# Antibody Fv variants against tubulin-specific chaperone A

A glutamate flanked by a valine and two methionines marks the helical face of flowering-plant tubulin-specific chaperone A examined here. The binder was an antibody Fv, with its heavy chain (HC) and light chain (LC) each numbered sequentially. All structures and effects on binding were computed, and none was tested experimentally.

Target sequence: MATLRNLKIKTSTCKRIVKELRSYEKEVEKEAAKTANMKENGADPYDLKQQENVLAESRMMVPDCHKRLETALADLKATLVL

Starting design: VH: EVQLVQSGAEVKKPGASVKVSCKASGYTFTDHHMHWVRQAPGQGLEWIGYIFAGKGMATYRRKFQGRVTMTADTSTSTVYMELSSLRSEDTAVYYCARDGLDTYTREFAYWGQGTLVTVSS VL: DVQVTQSPSSLSASVGDRVTITCRSSQSLEAFFGIKKLSWYLHKPGKAPQLLIYEADPRESGVPDRFSGSGSGTDFTLTISSLQPEDFATYYCQQSRKFPLTFGQGTKVEIK

This is the structural model for those sequences.
Amino acid sequence: MATLRNLKIKTSTCKRIVKELRSYEKEVEKEAAKTANMKENGADPYDLKQQENVLAESRMMVPDCHKRLETALADLKATLVL
Amino acid sequence: EVQLVQSGAEVKKPGASVKVSCKASGYTFTDHHMHWVRQAPGQGLEWIGYIFAGKGMATYRRKFQGRVTMTADTSTSTVYMELSSLRSEDTAVYYCARDGLDTYTREFAYWGQGTLVTVSS
Amino acid sequence: DVQVTQSPSSLSASVGDRVTITCRSSQSLEAFFGIKKLSWYLHKPGKAPQLLIYEADPRESGVPDRFSGSGSGTDFTLTISSLQPEDFATYYCQQSRKFPLTFGQGTKVEIK
């Protein structure tokens, strides 16, 4: 049935976002430590810049995951009310 | 539905530049990264880089650094990839691609139709 | 850079055959909490690549259940349980654990 299938998909989406949110939180810690170490050890400027972009991406993922989780939960809730 | 529609085929001479467009629809353009991937004749797939459309932040594979520029026009929901100083080995089909349900999977569920760029003297 | 290498480079098979393709990474593709950053694509000439499998084993929406993915760490497998006429194509694995994102060299599945 389309409604039951939709509920399963939307539930799975929420679960995946929570798992990825926690993973991104750990990735930020790891990439920040790596970036700090590269600065301290005088890493090649190009490699440091690339690493800084990776860290910036990681930091964006956390708040964006929170926002997407809120959206996914609202969408799941709306499907349940129907 | 997510759709990515690319500009048409290009024929260029060595040393020239090419600018390929990718017009997006069916989703919130500014919430997603757009990646570019190419395939030269008889070769596999090669990732070029990405741009985050909402902030214009781009990351390029090192071999393309200095030759590639990606831009986003939020008013037309279009991403552009410009490749300069073209060589014969840049002959390829160029694809734009978006990640799946989440912008952070880096696994491409949506692809443009491809743009053939031919570099010949 | 993280290298991914597919095996075999090509194979010949008949409709109904079971096909197995392997992908080996130079580094672990596991992110925190066991998320596996490996995907599989099907690619036919003149068409865009089609995502089959993400995070090593879930199927993308609309992908038939004859396609299955497995693996962990550095070793991953795509299996086609009963090859269909539309499955003759080139298959690519792709790692997304680290930039630059990299693809395997491809596995061409041809009609025997």

That glutamate, target E57, initially formed a salt bridge with HC R106 and a hydrogen bond with HC Y50. Each variant was built on and compared with the template, the best design up to that point.

## 1. HC D102K and LC I35K

HC D102 in CDR-H3 grazed target I17 and R68, while LC I35 in CDR-L1 lay against target K19 and E20. Predicted binding was weaker, and the template was kept. No reliable complex was obtained, but each new lysine may have been repelled by a nearby positive charge.

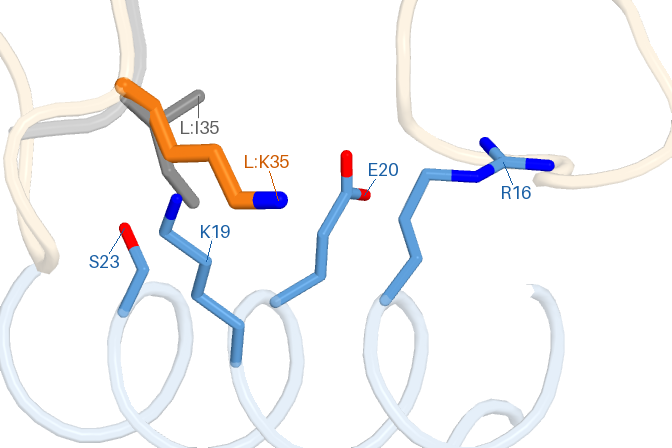
LC I35K overlaid on the template's pose, with the old side chain gray, the new one orange and target R16, K19, E20 and S23 blue. Only one of the repeated predictions is pictured each time, with dashes for its possible hydrogen bonds; the discussion ignores those that don't recur across predictions.

## 2. HC H33F/D102G

HC H33 in CDR-H1 scarcely reached target E57, and HC D102 was similarly marginal at target I17 and R68. This pair made predicted binding much stronger and became the template. HC F33 rested against target E57 and M60, while HC G102 brushed target D64 and R68. Added hydrophobic contact and removal of an acid near target D64 were both plausible causes, but were not separated.

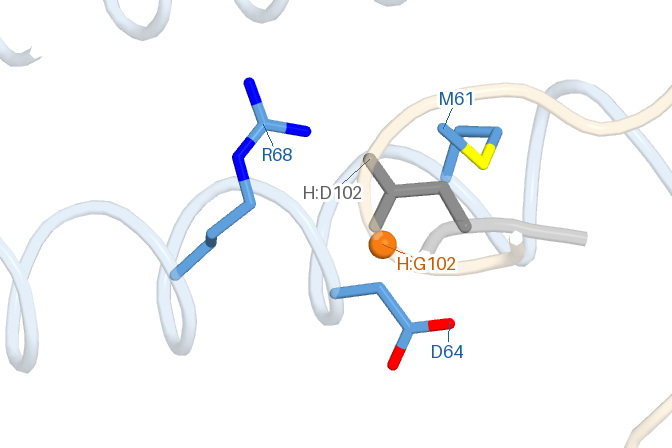
HC D102G near target M61, D64 and R68, with the previous binder overlaid on the new pose.

## 3. HC A58E/T59H and LC A31K

In CDR-H2, HC A58 lightly touched target N53, and HC T59 contacted target Q50 and hydrogen-bonded to N53. LC A31 skimmed target S23 and E27. Predicted binding was stronger, so all three mutations were carried forward. HC E58 made a backbone hydrogen bond with target N53, HC H59 packed against and hydrogen-bonded to target Q50, and LC K31 stayed peripheral. HC K55 also reached target M60, suggesting that CDR-H2 sat more snugly.

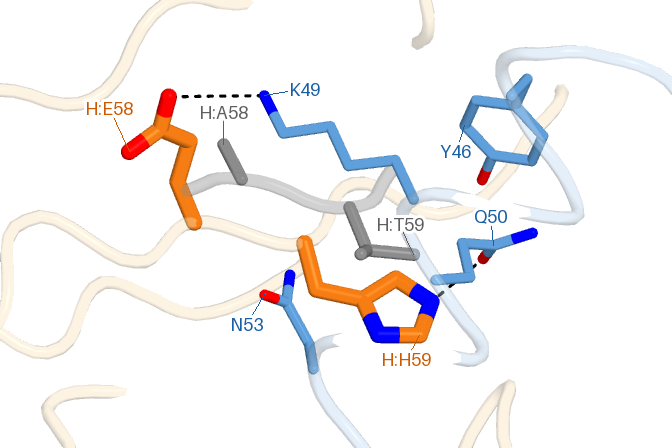
HC A58E/T59H with target Y46, K49, Q50 and N53.

## 4. HC K55F and LC R97G

HC K55 leaned on target M60, and LC R97 in CDR-L3 formed a salt bridge with target E27 while lying near the like-charged K30. With predicted binding about the same, the template stood. HC F55 kept the methionine contact. LC G97 had no stable partner, but LC K31 took over the bridge to target E27, which may have offset the loss.

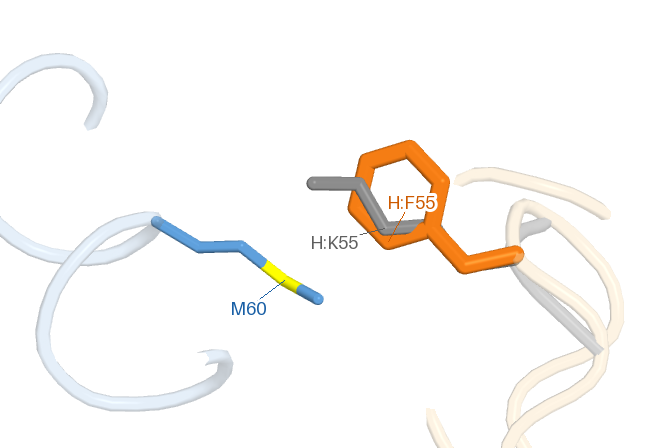
HC K55F beside target M60.

## 5. HC F33P/E58D

HC F33 covered target E57 and M60, and HC E58 shared a backbone hydrogen bond with target N53. Predicted binding was essentially unchanged, and neither mutation was adopted. Proline gave up the ring's contacts, while HC D58 kept the backbone bond and paired with target K49. That salt bridge and new CDR-H3 contacts with target Y24 and M61 perhaps compensated.

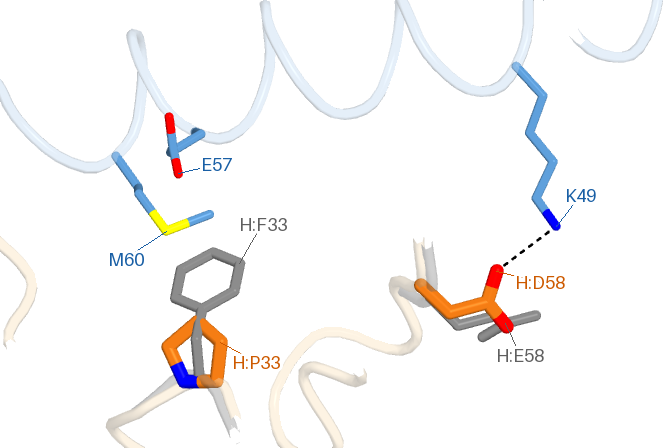
HC F33P/E58D with target K49, E57 and M60.

## 6. HC E58W/T105Y/R106Y

HC E58 had its backbone bond to target N53, while in CDR-H3, T105 touched target M61 and R106 paired with target E57. Predicted binding was much weaker. All three aromatic replacements made only glancing contacts. Loss of the salt bridge was a likely factor, although the added bulk could also have disturbed the fit.

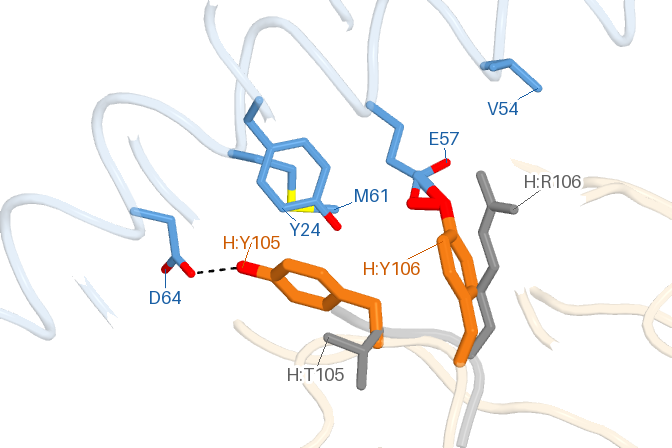
HC T105Y/R106Y with target Y24, V54, E57, M61 and D64.

## 7. HC R106Y and LC K31W

HC R106 supplied the countercharge to target E57, and LC K31 grazed target S23, Y24 and E27. The result was much weaker predicted binding. The complex could not be placed with confidence, so the cause remained uncertain. Tyrosine cannot replace arginine's charge, and tryptophan may have crowded CDR-L1.

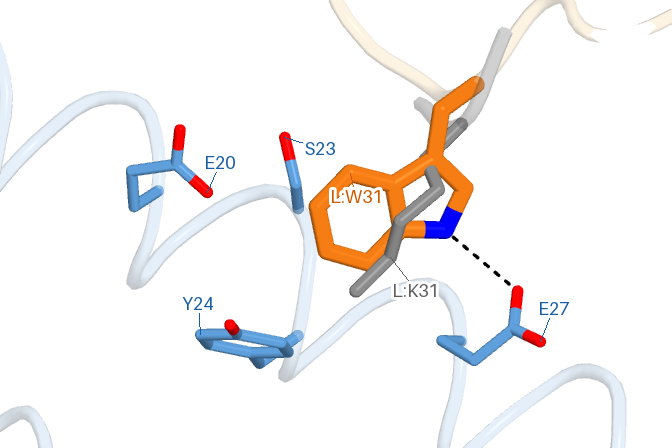
LC K31W near target E20, S23, Y24 and E27.

## 8. HC M57H/H59L and LC R97S

HC M57 lay across target N53 and A56, HC H59 hydrogen-bonded to target Q50, and LC R97 bridged to target E27. Together the mutations gave weaker predicted binding. Both new HC residues hardly met the target, and LC S97 held no contact. Because LC K31 again picked up target E27, the loosened CDR-H2 seemed the likelier cause.

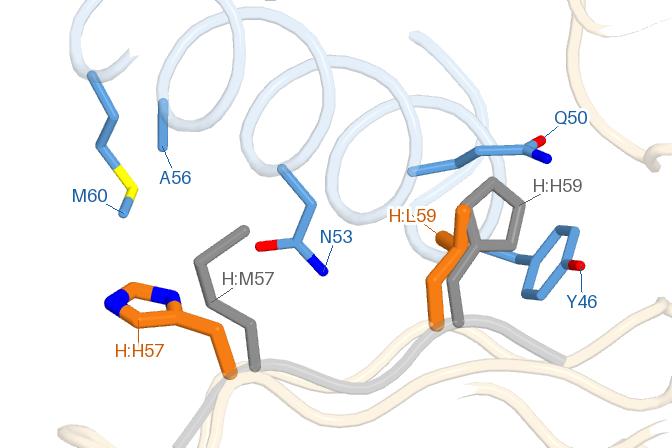
HC M57H/H59L with target Y46, Q50, N53, A56 and M60.

## 9. HC M57D/R106H and LC K31I

In the template, HC M57 contacted target N53 and A56, HC R106 paired with target E57, and LC K31 brushed target S23, Y24 and E27. Predicted binding became much weaker. No dependable pose emerged, but aspartate would be a poor substitute for methionine's nonpolar surface, and a short, mostly neutral histidine would be unlikely to maintain the salt bridge.

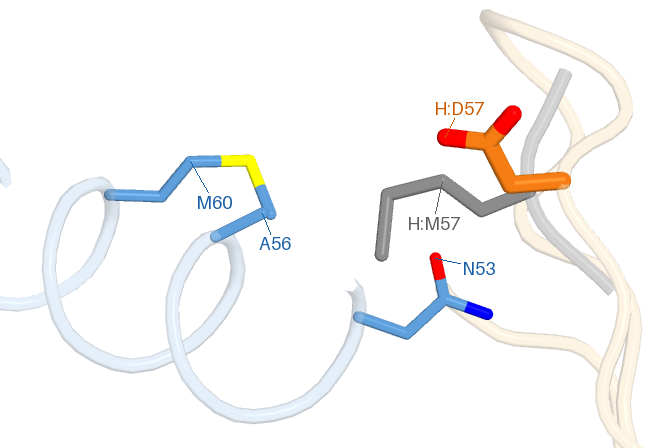
HC M57D overlaid on the template's pose near target N53, A56 and M60.

## 10. HC Y104R and LC R97G

HC Y104 had touched target Y24, M61 and D64 in the starting design but had no consistent contact in the template. LC R97 paired with target E27. For this variant, predicted binding was much weaker. Neither new residue engaged the target, and the pose shifted, losing contacts with target Y46 and K19. Since LC R97G was tolerated in variant 4, suspicion fell on HC Y104R. The tyrosine may have shaped CDR-H3, as direct contacts did not explain its role.

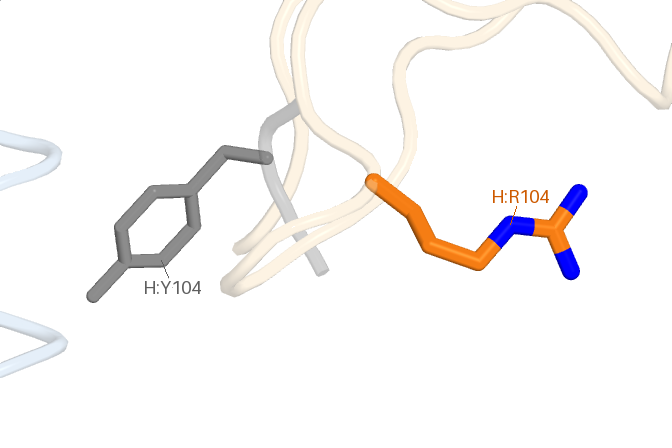
HC Y104R with the template overlaid on the new pose and no target residue close enough to draw.

## 11. HC M57T and LC F33L

HC M57 rested on target N53 and A56, and LC F33 spanned target K19, R22, S23 and K26. These smaller side chains left predicted binding weaker. HC T57 only grazed target N53, while LC L33 lost target K26 but gained a backbone hydrogen bond with K19. Reduced packing at either site could have been responsible.

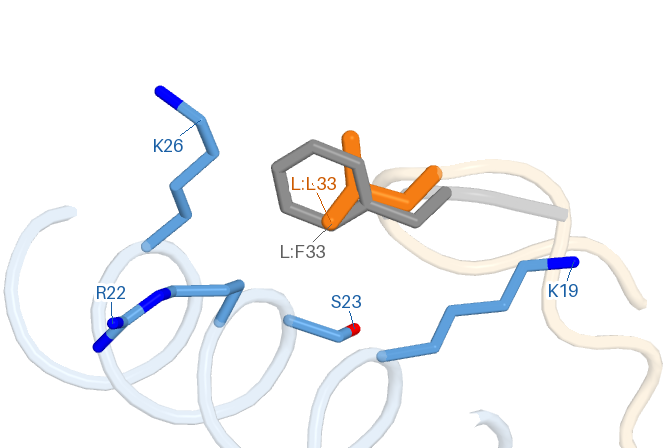
LC F33L with target K19, R22, S23 and K26.

## 12. HC F52Y/E58T

HC F52 sat against target M60, and HC E58 made its backbone bond with target N53. There was no appreciable change in predicted binding, and the template remained. Both contacts survived, presumably because tyrosine retained the ring and the backbone bond did not require glutamate.

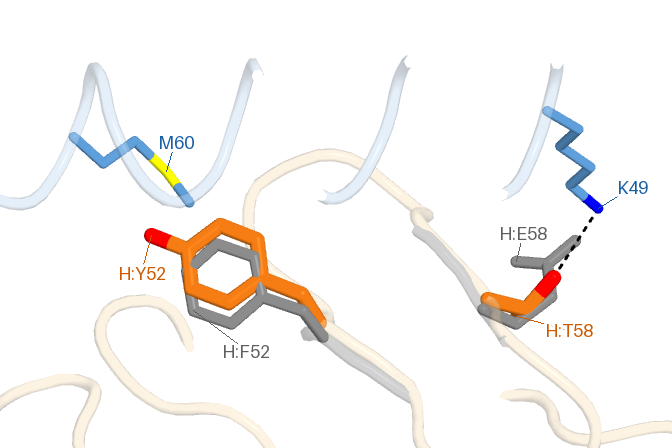
HC F52Y/E58T with target K49 and M60.

## 13. LC K31A/F33D

LC K31 skimmed target S23, Y24 and E27, while LC F33 covered target K19, R22, S23 and K26. Predicted binding held roughly level, so the template was retained. LC A31 remained marginal, and LC D33 lost target K19 but formed a salt bridge with K26. On this basic patch, charge pairing apparently could stand in for aromatic packing.

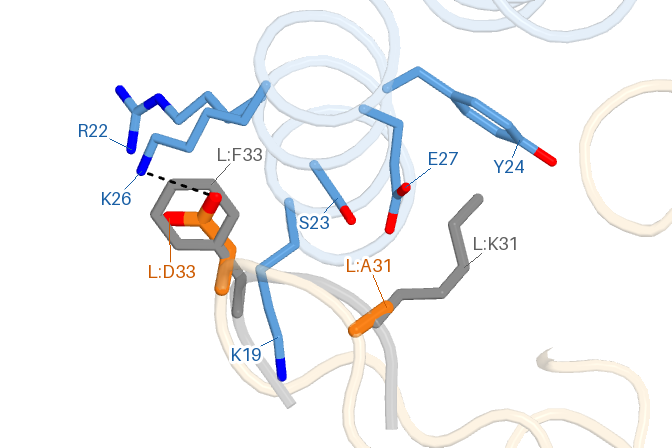
LC K31A/F33D with target K19, R22, S23, Y24, K26 and E27.

## 14. HC R106T and LC I35K

HC R106 bridged to target E57, and LC I35 packed against target K19 and E20. Much weaker predicted binding followed. The complex was too uncertain to assign contacts. Threonine probably left target E57 without its countercharge, and the lysine may again have been repelled by target K19.

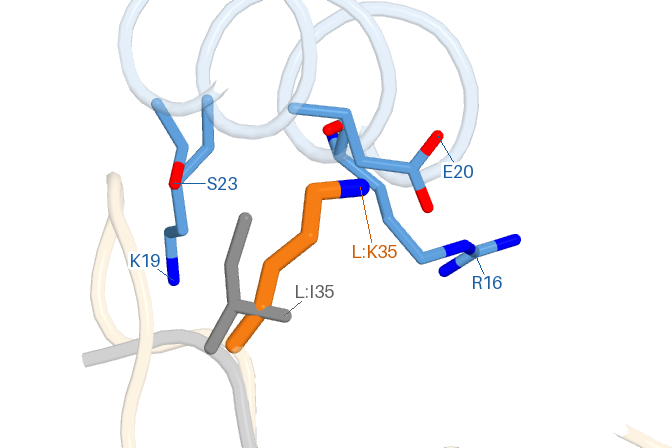
LC I35K overlaid on the template's pose near target R16, K19, E20 and S23.

## 15. LC K31A/F99Y

LC K31 made slight contact with target S23, Y24 and E27, and LC F99 in CDR-L3 lay on target V54. Predicted binding was stronger, and this variant became the template. LC Y99 preserved the valine contact and added a hydrogen bond to target E57, while LC K37 gained one to target Y24. LC K31A had also appeared in the neutral variant 13, which pointed toward the tyrosine hydroxyl without isolating its effect.

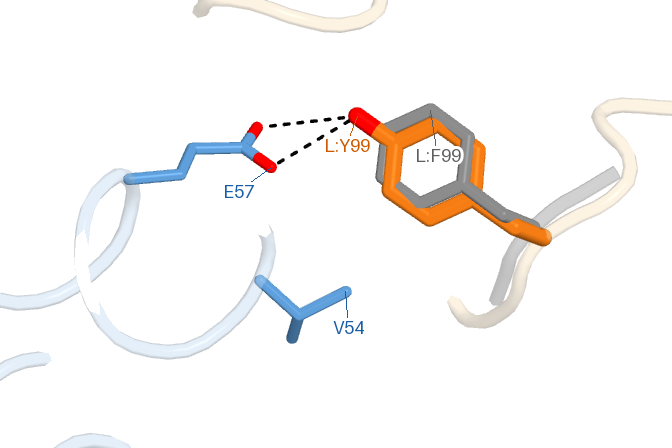
LC F99Y with target V54 and E57.

## 16. LC F32Y/Y99A

LC F32 stretched across target S23, K26, E27 and K30, and LC Y99 engaged target V54 and E57. Relative to the template, predicted binding was much weaker. LC Y32 reproduced the phenylalanine's contacts, whereas LC A99 lost both partners, making removal of that ring the more probable cause.

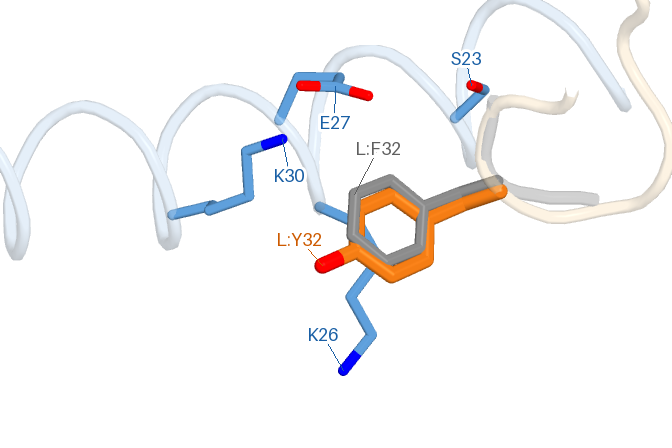
LC F32Y with target S23, K26, E27 and K30.

## Final design and target preferences

Variant 15 was the best overall, with much stronger predicted binding than the starting design. It carried HC H33F/A58E/T59H/D102G and LC F99Y, and its interface was modeled with confidence.

Final sequence: VH: EVQLVQSGAEVKKPGASVKVSCKASGYTFTDHFMHWVRQAPGQGLEWIGYIFAGKGMEHYRRKFQGRVTMTADTSTSTVYMELSSLRSEDTAVYYCARDGLGTYTREFAYWGQGTLVTVSS VL: DVQVTQSPSSLSASVGDRVTITCRSSQSLEAFFGIKKLSWYLHKPGKAPQLLIYEADPRESGVPDRFSGSGSGTDFTLTISSLQPEDFATYYCQQSRKYPLTFGQGTKVEIK

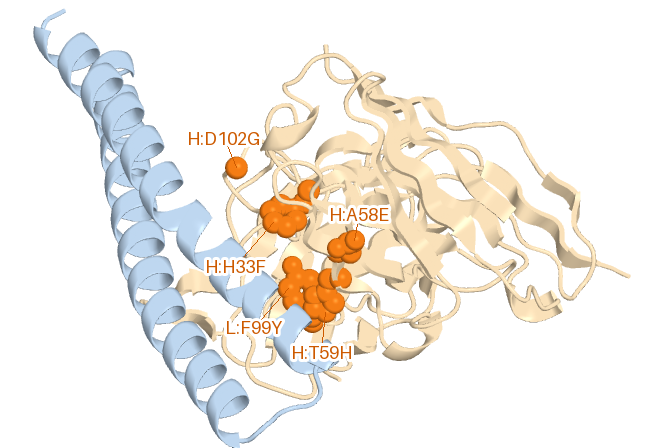
The final complex, with the target pale blue, the binder pale orange and side chains that differ from the start as orange spheres.

The predictions favored surrounding target E57 with an arginine at HC 106 and a tyrosine at LC 99, whose ring also covered target V54. Nearby, the best design placed aromatics at HC 33 and 52 against target M60, methionine at HC 57 across target N53 and A56, and a hydrogen-bonding histidine at HC 59 on target Q50. It had glycine at HC 102 and kept tyrosine at HC 104. Along target K19 to K30, the favored pattern was an aromatic at LC 32, isoleucine at LC 35, and phenylalanine or aspartate at LC 33. HC 55 and 58 appeared more permissive.

The predictions disfavored replacing HC R106, M57 or Y104, putting lysine at LC 35, and trimming LC 99 to alanine. Every variant combined mutations, so these position-level preferences remained inferences.